# Reshaping a nanobody against a DNA glycosylase

The target is a DNA glycosylase from Actinomycetota, or possibly one domain of it.

Target sequence: MSESLDDLPEVADLAGPGMRLLLVGINPSPLTARTGYHFAHPGNRFYPALRRAGVLPEAARTPELAAPVLVERGVGITNLSPRPTARADELDDEEVRAGRERVTAAVRAHGPRVVAVAGVTSYRVAFADRRARLGRQAHDLEGAELWVVPNPSGLNAHATIDSLARDYREVAEAAGVPLDDVPTLP

Starting nanobody, numbered sequentially like the target: QVQLVETGGGLVQAGGSLRLSCAASGNISSINIMGWFRQAPGKQRELVAAITKILVPLYADSVKGRFTISRDNTKGSVYLQMNSLKPEDTAVYYCAATDNPLSFINYKYWGRGTQVTVSS

Backbone model:
């Protein structure tokens, strides 16, 4: 019997003291909702990209192992919407626009140096900026630098683990996140 | 529901050691993260250390290398070994627990606290 998506619990934000970088996903997958770990789908390249970027050590092979390391290094995770869906495009624009206020509240609460939204299309809707591009945005959000990074989903045909690692390392450097030494990214 | 009881607080001279214990009772199988917080007079409560159900620890910078958190999942107990204590470690120490695998700052269950006083 398949489980209704409406029965899945809300996924809590990854949070700890001294947050430097707040990463903003779009919304939880059903697997994220079941496990409680962000970016949990096996095809998602988030964790491999962060290991390749030196944001996570190689030993942090699972989301459960990674979570305390991210928090200790000042990395938090939230989403534009708390509602789990199989695909992000199942969210309507109104739900995505409401995510701006959700993210703003998280920035006020945690005071990160940098907030980075993982997905250009959803950023454009949430922040009403139809021309936004990857990278640092012209405006800050509540005193934090506002960035856009690529969606780490395995469905993002424009990204590889190496290209994601470059973008996520850059934003982590801007936030002052402690980074491991890694082989040079091509 | 989960109840948490701390023991092991007290008065100690600077450079000394204390070991705090926290016993959980009730629905302890639901607990994911356990941790220790402290609050000195006139200061905000701060995280000292946390430990996941797979025994991965996290420490505040101010206590790294001096404090060690450990956990016994079978007993539902969490411990804090505090070495090389300084007067600035003086605070009420609280045991905390959550069923949330991701929140290291917002905990659902709290103990009543135990006073640690470090004299110079």
């Amino acid at each position: 019997m398949s489980e209704s998506l409406d029965d899945l619990p809300e996924v809590a934000d990854l949070a700890g003291p001294g947050m430097r970088l707040l990463l903003v996903g779009i919304n939880p997958s059903p697997l994220t909702a079941r496990t409680g770990y962000h970016f949990a789908h096996p095809g998602n390249r988030f964790y491999p990209a962060l290991r390749r970027a030196g944001v996570l050590p190689e030993a942090a092979r699972t989301p459960e192992l990674a979570a305390p390391v991210l928090v200790e290094r000042g990395v938090g995770i939230t989403n534009l919407s708390p509602r789990p869906t199989a695909r992000a495009d199942e969210l309507d624009d109104e739900e995505v626009r409401a995510g701006r206020e959700r993210v703003t509240a998280a920035v006020r609460a945690h005071g990160p140096r940098v907030v980075a939204v993982a997905g250009v299309t959803s950023y454009r809707v949430a922040f009403a900026d139809r021309r936004a591009r990857l990278g640092r945005q012209a405006h800050d959000l509540e005193g934090a630098e506002l960035w856009v990074v690529p969606n780490p989903s395995g469905l993002n045909a424009h990204a590889t683990i190496d290209s994601l690692a470059r973008d996520y390392r850059e934003v982590a450097e801007a936030a002052g996140v402690p980074l491991d030494d890694v082989p040079t990214l091509p | 529901q989960v109840q948490l009881v701390e023991t092991g607080g007290g008065l100690v001279q600077a450079g000394g050691s204390l070991r705090l214990s926290c016993a959980a009772s009730g629905n302890i199988s639901s607990i994911n993260i356990m941790g220790w917080f402290r609050q000195a007079p006139g200061k905000q409560r701060e995280l000292v250390a946390a430990i996941t159900k797979i025994l991965v620890p996290l420490y505040a910078d101010s206590v790294k290398g001096r404090f060690t958190i450990s956990r016994d999942n079978t007993k539902g107990s969490v411990y804090l070994q505090m070495n090389s204590l300084k007067p600035e470690d003086t605070a009420v120490y609280y045991c905390a627990a959550t069923d949330n695998p991701l929140s290291f700052i917002n905990y659902k269950y709290w103990g009543r606290g135990t006073q640690v006083t470090v004299s110079s």

Every structure and binding outcome described here is computed rather than measured.

## CDR3 and the target's loops

The binder's S103, in CDR3, only grazes target D13 and A15. Will the target be bound less tightly after S103N? No, it is predicted to be bound more tightly, and this variant becomes the best design so far.

Asparagine grazes the same two residues. Elsewhere, binder L102 gains contact with target A12, while binder K64 and F104 stop packing against target E72 and A67, respectively. The loop may settle differently, but these contacts do not clearly explain the gain.

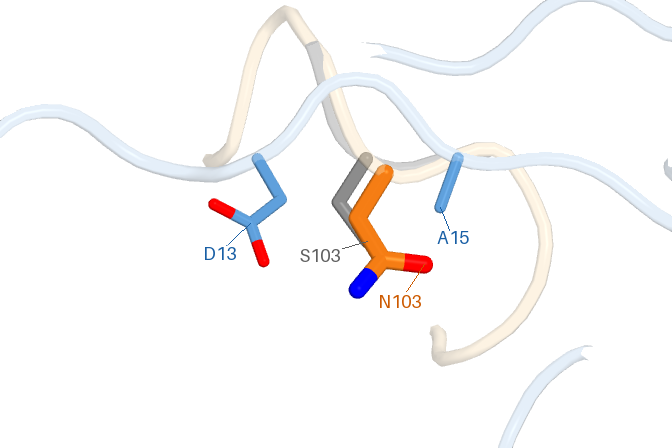
S103N beside target D13 and A15, with the old side chain in gray, the new one in orange and target residues in blue. In every panel, a dashed line is a polar contact in that particular model; a bond that most other predictions lack is treated as absent in the text.

In the same loop, binder N100 just brushes target A12. Is N100W worth synthesizing for tighter binding? No, it is predicted to bind far worse, so N100 stays.

Tryptophan does rest against A12, and binder L102 and F104 reach target G36 and L14, respectively. However, L102 loses target A12 and D13, and binder I105 loses target P17. The large ring probably makes its contact at the cost of displacing its neighbors.

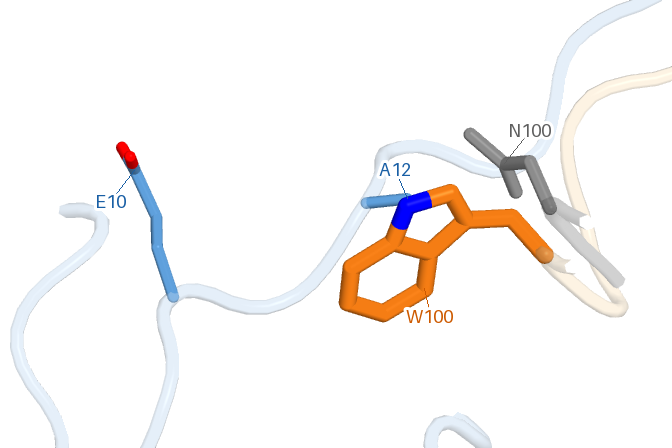
N100W with target E10 and A12.

Binder L102 lies against target A12, D13, L14 and Y37, and its backbone hydrogen-bonds to that of A15. Is the L102F variant a stronger binder than the best design so far? No, it is modelled as much weaker and is set aside.

Phenylalanine contacts target G36, Y37 and A67, giving up A12 through L14 and the bond to A15. Binder Y59 also loses its hydrogen bond to target E72, and I105 loses target P17, although K64 regains E72. The ring seems too bulky to sit where leucine does.

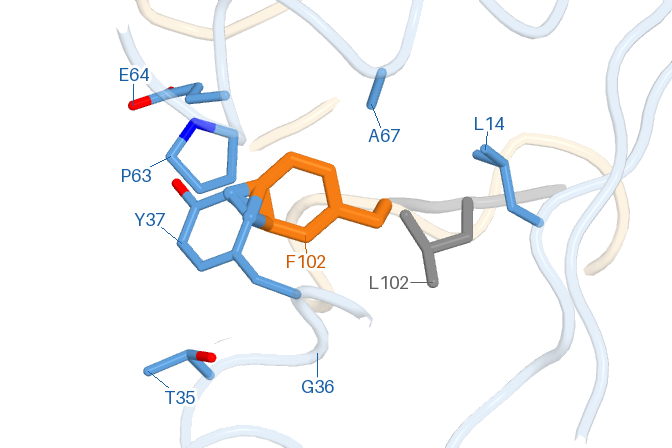
L102F among target residues including L14, G36, Y37 and A67.

Binder F104 spans two parts of the target: its backbone bonds to loop residue A15, and its ring covers helix residues P68 and V71. Is binding worse or better with F104E? Far worse, by prediction, so phenylalanine is retained.

This variant cannot be placed reliably on the target, which leaves no new contacts to inspect. A likely cause is the cost of stripping water from a charged group to put it on a nonpolar surface.

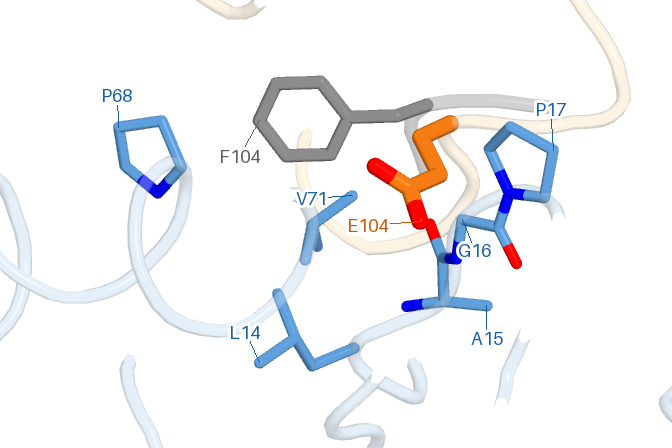
F104E laid onto the earlier design's pose, with target residues including L14, A15, P68 and V71.

Return to binder N100 and its faint contact with target A12. Does N100G bind more tightly than the best design so far? No, computed binding is much weaker, and the mutation is dropped.

No dependable binding arrangement emerges. Since both tryptophan and glycine do badly at a position that hardly meets the target, asparagine may help shape CDR3. Glycine could leave the loop too flexible.

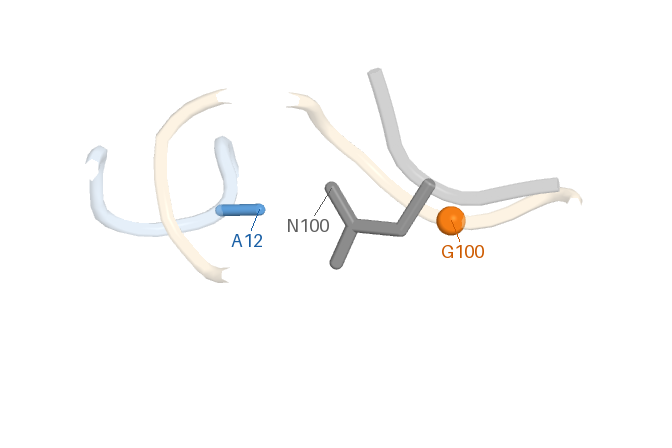
N100G laid onto the earlier design's pose, beside target A12.

## CDR2 at the helix, and CDR3 near target P17

In CDR2, binder T52 sits against target P68. Does T52L favor or disfavor binding? It strongly disfavors predicted binding, so threonine stays.

Leucine still touches P68, while binder K64 regains target E72 and binder L102 loses target A12. These small shifts hardly explain so large a drop. Perhaps the space suits a short side chain, or threonine's hydroxyl supports the loop.

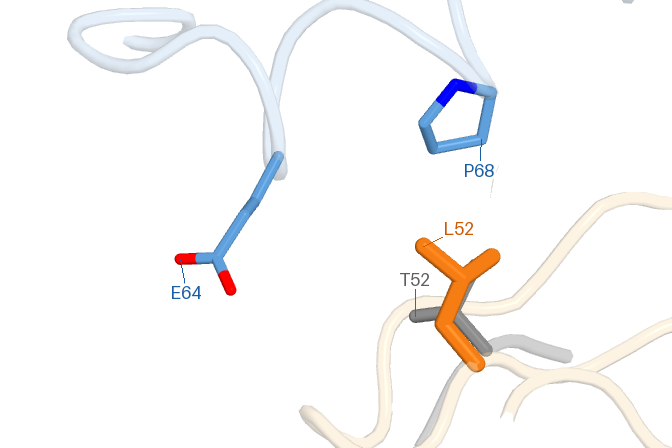
T52L with target E64 and P68.

Binder I105, in CDR3, lies along target A15, G16 and P17. Will the target be held less tightly after I105V? Yes, the prediction is for looser binding, and isoleucine is kept.

Valine retains G16 and P17 but no longer reaches A15, and binder L102 loses target A12. Both side chains are branched and nonpolar, so isoleucine's extra carbon probably supplies useful reach.

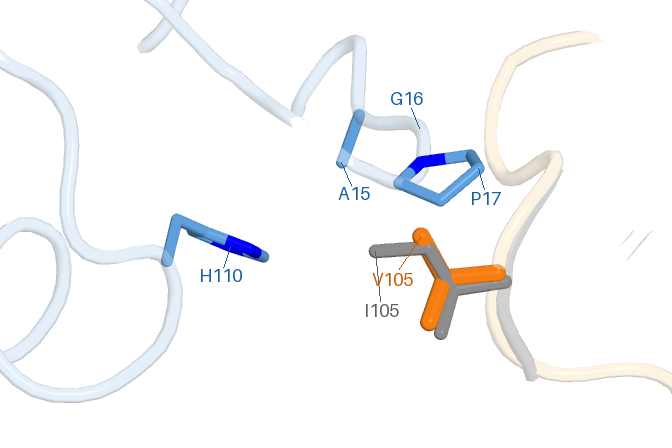
I105V with target A15, G16, P17 and H110.

Back in CDR2, binder I54 leans on target helix residues E64 and L65. Is I54G worth making if tighter binding is the goal? No, it is expected to bind worse and is not carried forward.

Glycine forms a backbone hydrogen bond to target E64, and binder K64 regains target E72, but the packing at position 54 disappears. The new bond apparently cannot repay the loss of nonpolar contact.

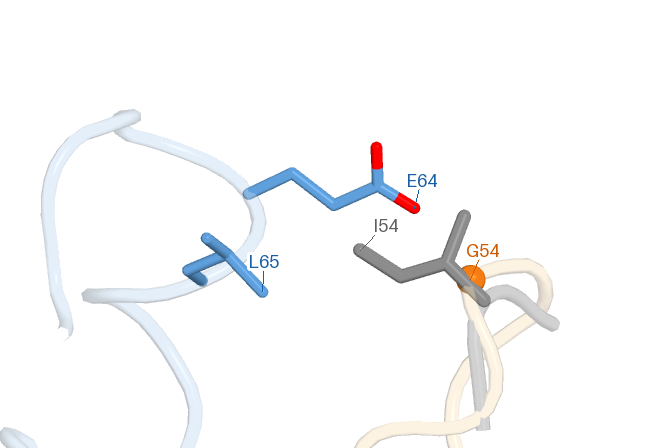
I54G with target E64 and L65.

## In and around the tip of CDR3

Consider binder L102 again, nestled against target A12, D13, L14 and Y37, with its backbone bonded to A15. Is L102N a stronger binder than the best design so far? Yes, it is predicted to be stronger, and the best design so far now carries S103N+L102N.

Asparagine gives up Y37 but keeps the packing on A12 through L14 and the bond to A15. It adds hydrogen bonds to the target backbone at A12 and G36, and binder K64 again meets target E72. Loops often leave backbone groups available for pairing, and a compact amide can probably satisfy those here in a way leucine cannot.

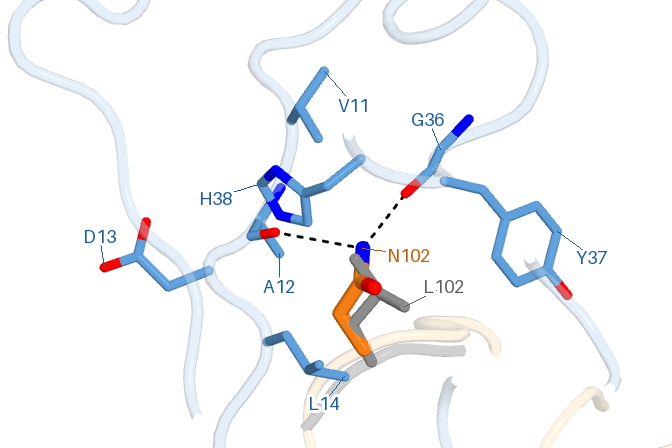
L102N among target residues including A12, D13, L14, G36 and Y37.

Binder D99, earlier in CDR3, has no lasting contact with the target. Is binding worse or better with D99E? Neither: predicted binding is about the same, and D99 stays.

Glutamate makes no steady contact either. Keeping the charge while lengthening the side chain seems to matter little here.

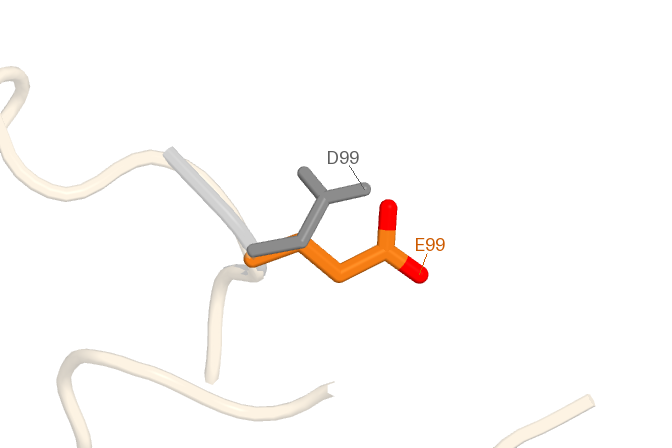
D99E, with no target residue close enough to be drawn.

Binder F104 still covers target P68 and V71 and bonds to the backbone of A15. Does F104M bind more tightly than the best design so far? No, modelled binding is far weaker, and the variant is discarded.

Methionine keeps all of those contacts, so the list of partners does not explain the result. A flexible chain may touch the same residues without filling the space as a rigid, flat ring does.

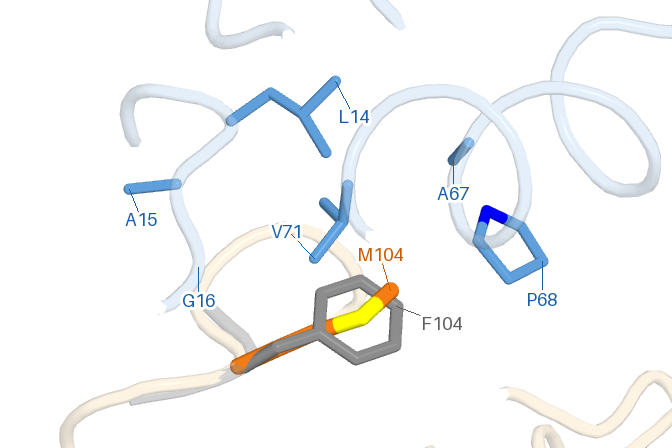
F104M with target residues including L14, A15, P68 and V71.

Stay with binder F104, its ring on target P68 and V71. Does F104T favor or disfavor binding? It is predicted to disfavor binding heavily, so F104 remains.

The model finds no trustworthy placement for this variant. Threonine is probably too short and polar to cover the patch. Together, the replacements at 104 suggest a need for ring shape as well as nonpolar character.

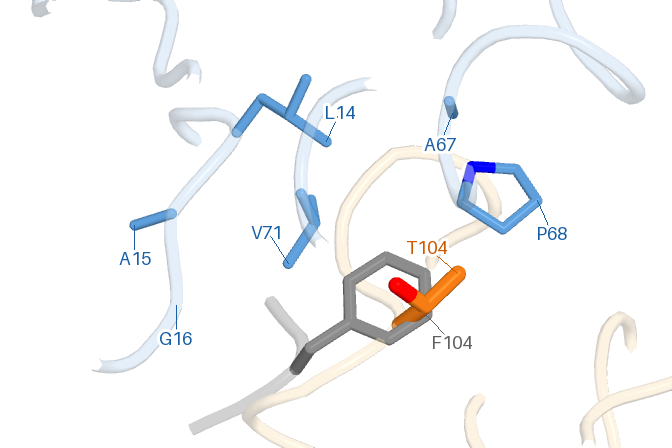
F104T with target residues including L14, A15, P68 and V71.

Binder N102 now hydrogen-bonds to the target backbone at A12, A15 and G36, and packs along A12 through L14. Will the target be bound less tightly after N102E? Yes, far less tightly in the prediction, and asparagine is kept.

The bound arrangement is too uncertain to read. Glutamate is longer, its charged side chain cannot donate hydrogen bonds, and it would sit near the target's acidic D13. Any of these could contribute.

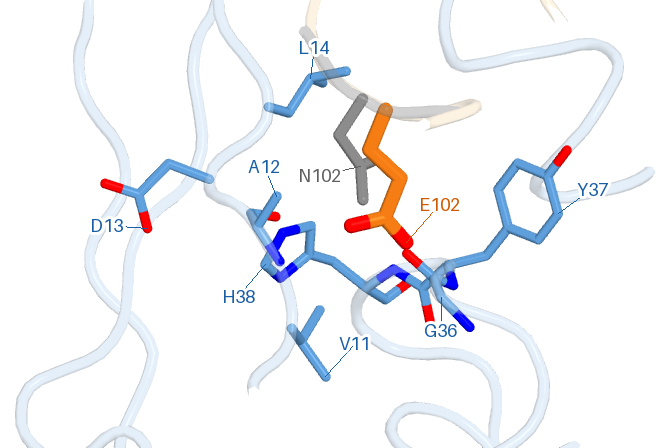
N102E laid onto the earlier design's pose, with target residues including A12, D13, L14 and G36.

## The flanks of CDR3 and CDR2

Binder Y107, in CDR3, makes no persistent contact with the target. Is Y107F worth synthesizing for tighter binding? Yes, likely so, since predicted binding improves. The best design so far becomes S103N+L102N+Y107F.

Phenylalanine also lacks a steady target contact, but binder F104 now reaches target L14. Removing the hydroxyl may act indirectly, adjusting how CDR3 presents F104.

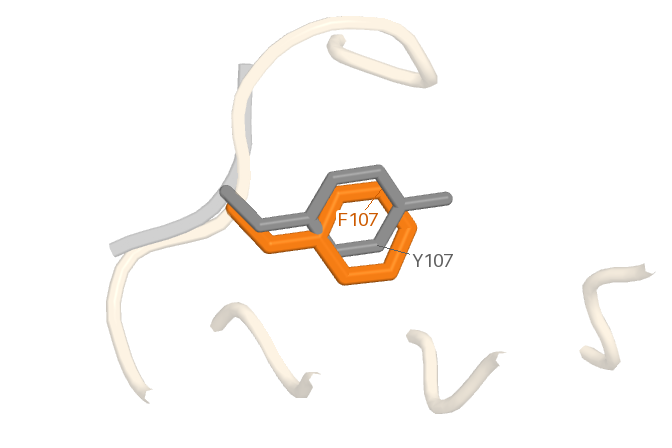
Y107F, with no target residue near enough to be shown.

In CDR2, binder Y59 hydrogen-bonds through its backbone to target E72. Is Y59H a stronger binder than the best design so far? No, the two are predicted to be about equivalent, and tyrosine stays.

Histidine preserves the bond. Because the main chain supplies it, this exchange of rings probably has little to disturb.

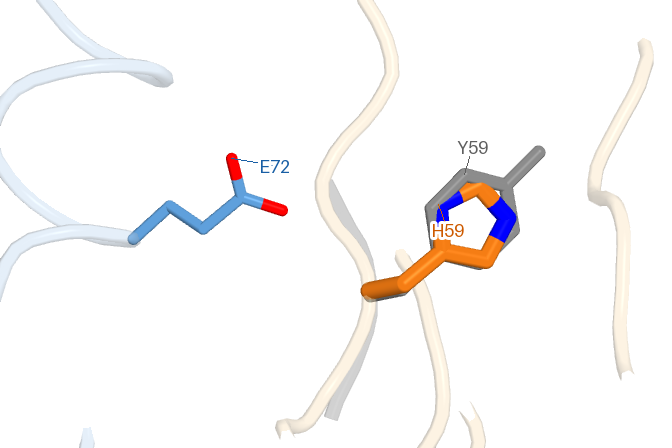
Y59H with target E72.

## The whole interface

The best design overall is S103N+L102N+Y107F. It is predicted to bind far better than the starting nanobody, and its interface is modelled with confidence.

Final sequence: QVQLVETGGGLVQAGGSLRLSCAASGNISSINIMGWFRQAPGKQRELVAAITKILVPLYADSVKGRFTISRDNTKGSVYLQMNSLKPEDTAVYYCAATDNPNNFINFKYWGRGTQVTVSS

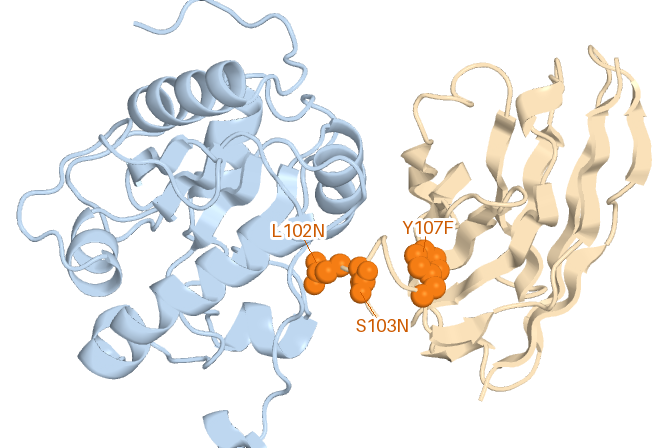
The final complex, with the target in pale blue, the binder in pale orange and side chains that differ from the start as orange spheres.

What does this target want from a binder? The predictions favor a CDR3 that pairs its backbone with target A15 through positions 102 and 104. At 102 they favor a compact, neutral amide that bonds to the target backbone at A12 and G36. At 104 they favor a phenyl ring over target L14, P68 and V71, and at 105 isoleucine's reach to target A15. Asparagines at 100 and 103 and phenylalanine at 107 are preferred despite little direct contact, possibly because they shape the loop.

Along the target helix, the predictions favor a small threonine at binder position 52 against P68, and a nonpolar isoleucine at 54 against target E64 and L65. Binder V56, L58 and K64 also meet this helix, while L47 and P101 touch target P17 and Y37, respectively, though no variant tests these positions. D99E and Y59H appear tolerated.

The changes predicted to weaken binding, and so best avoided, are a bulky ring or negative charge at 102, loss of the ring at 104, tryptophan or glycine at 100, leucine at 52, and shorter side chains at 54 or 105.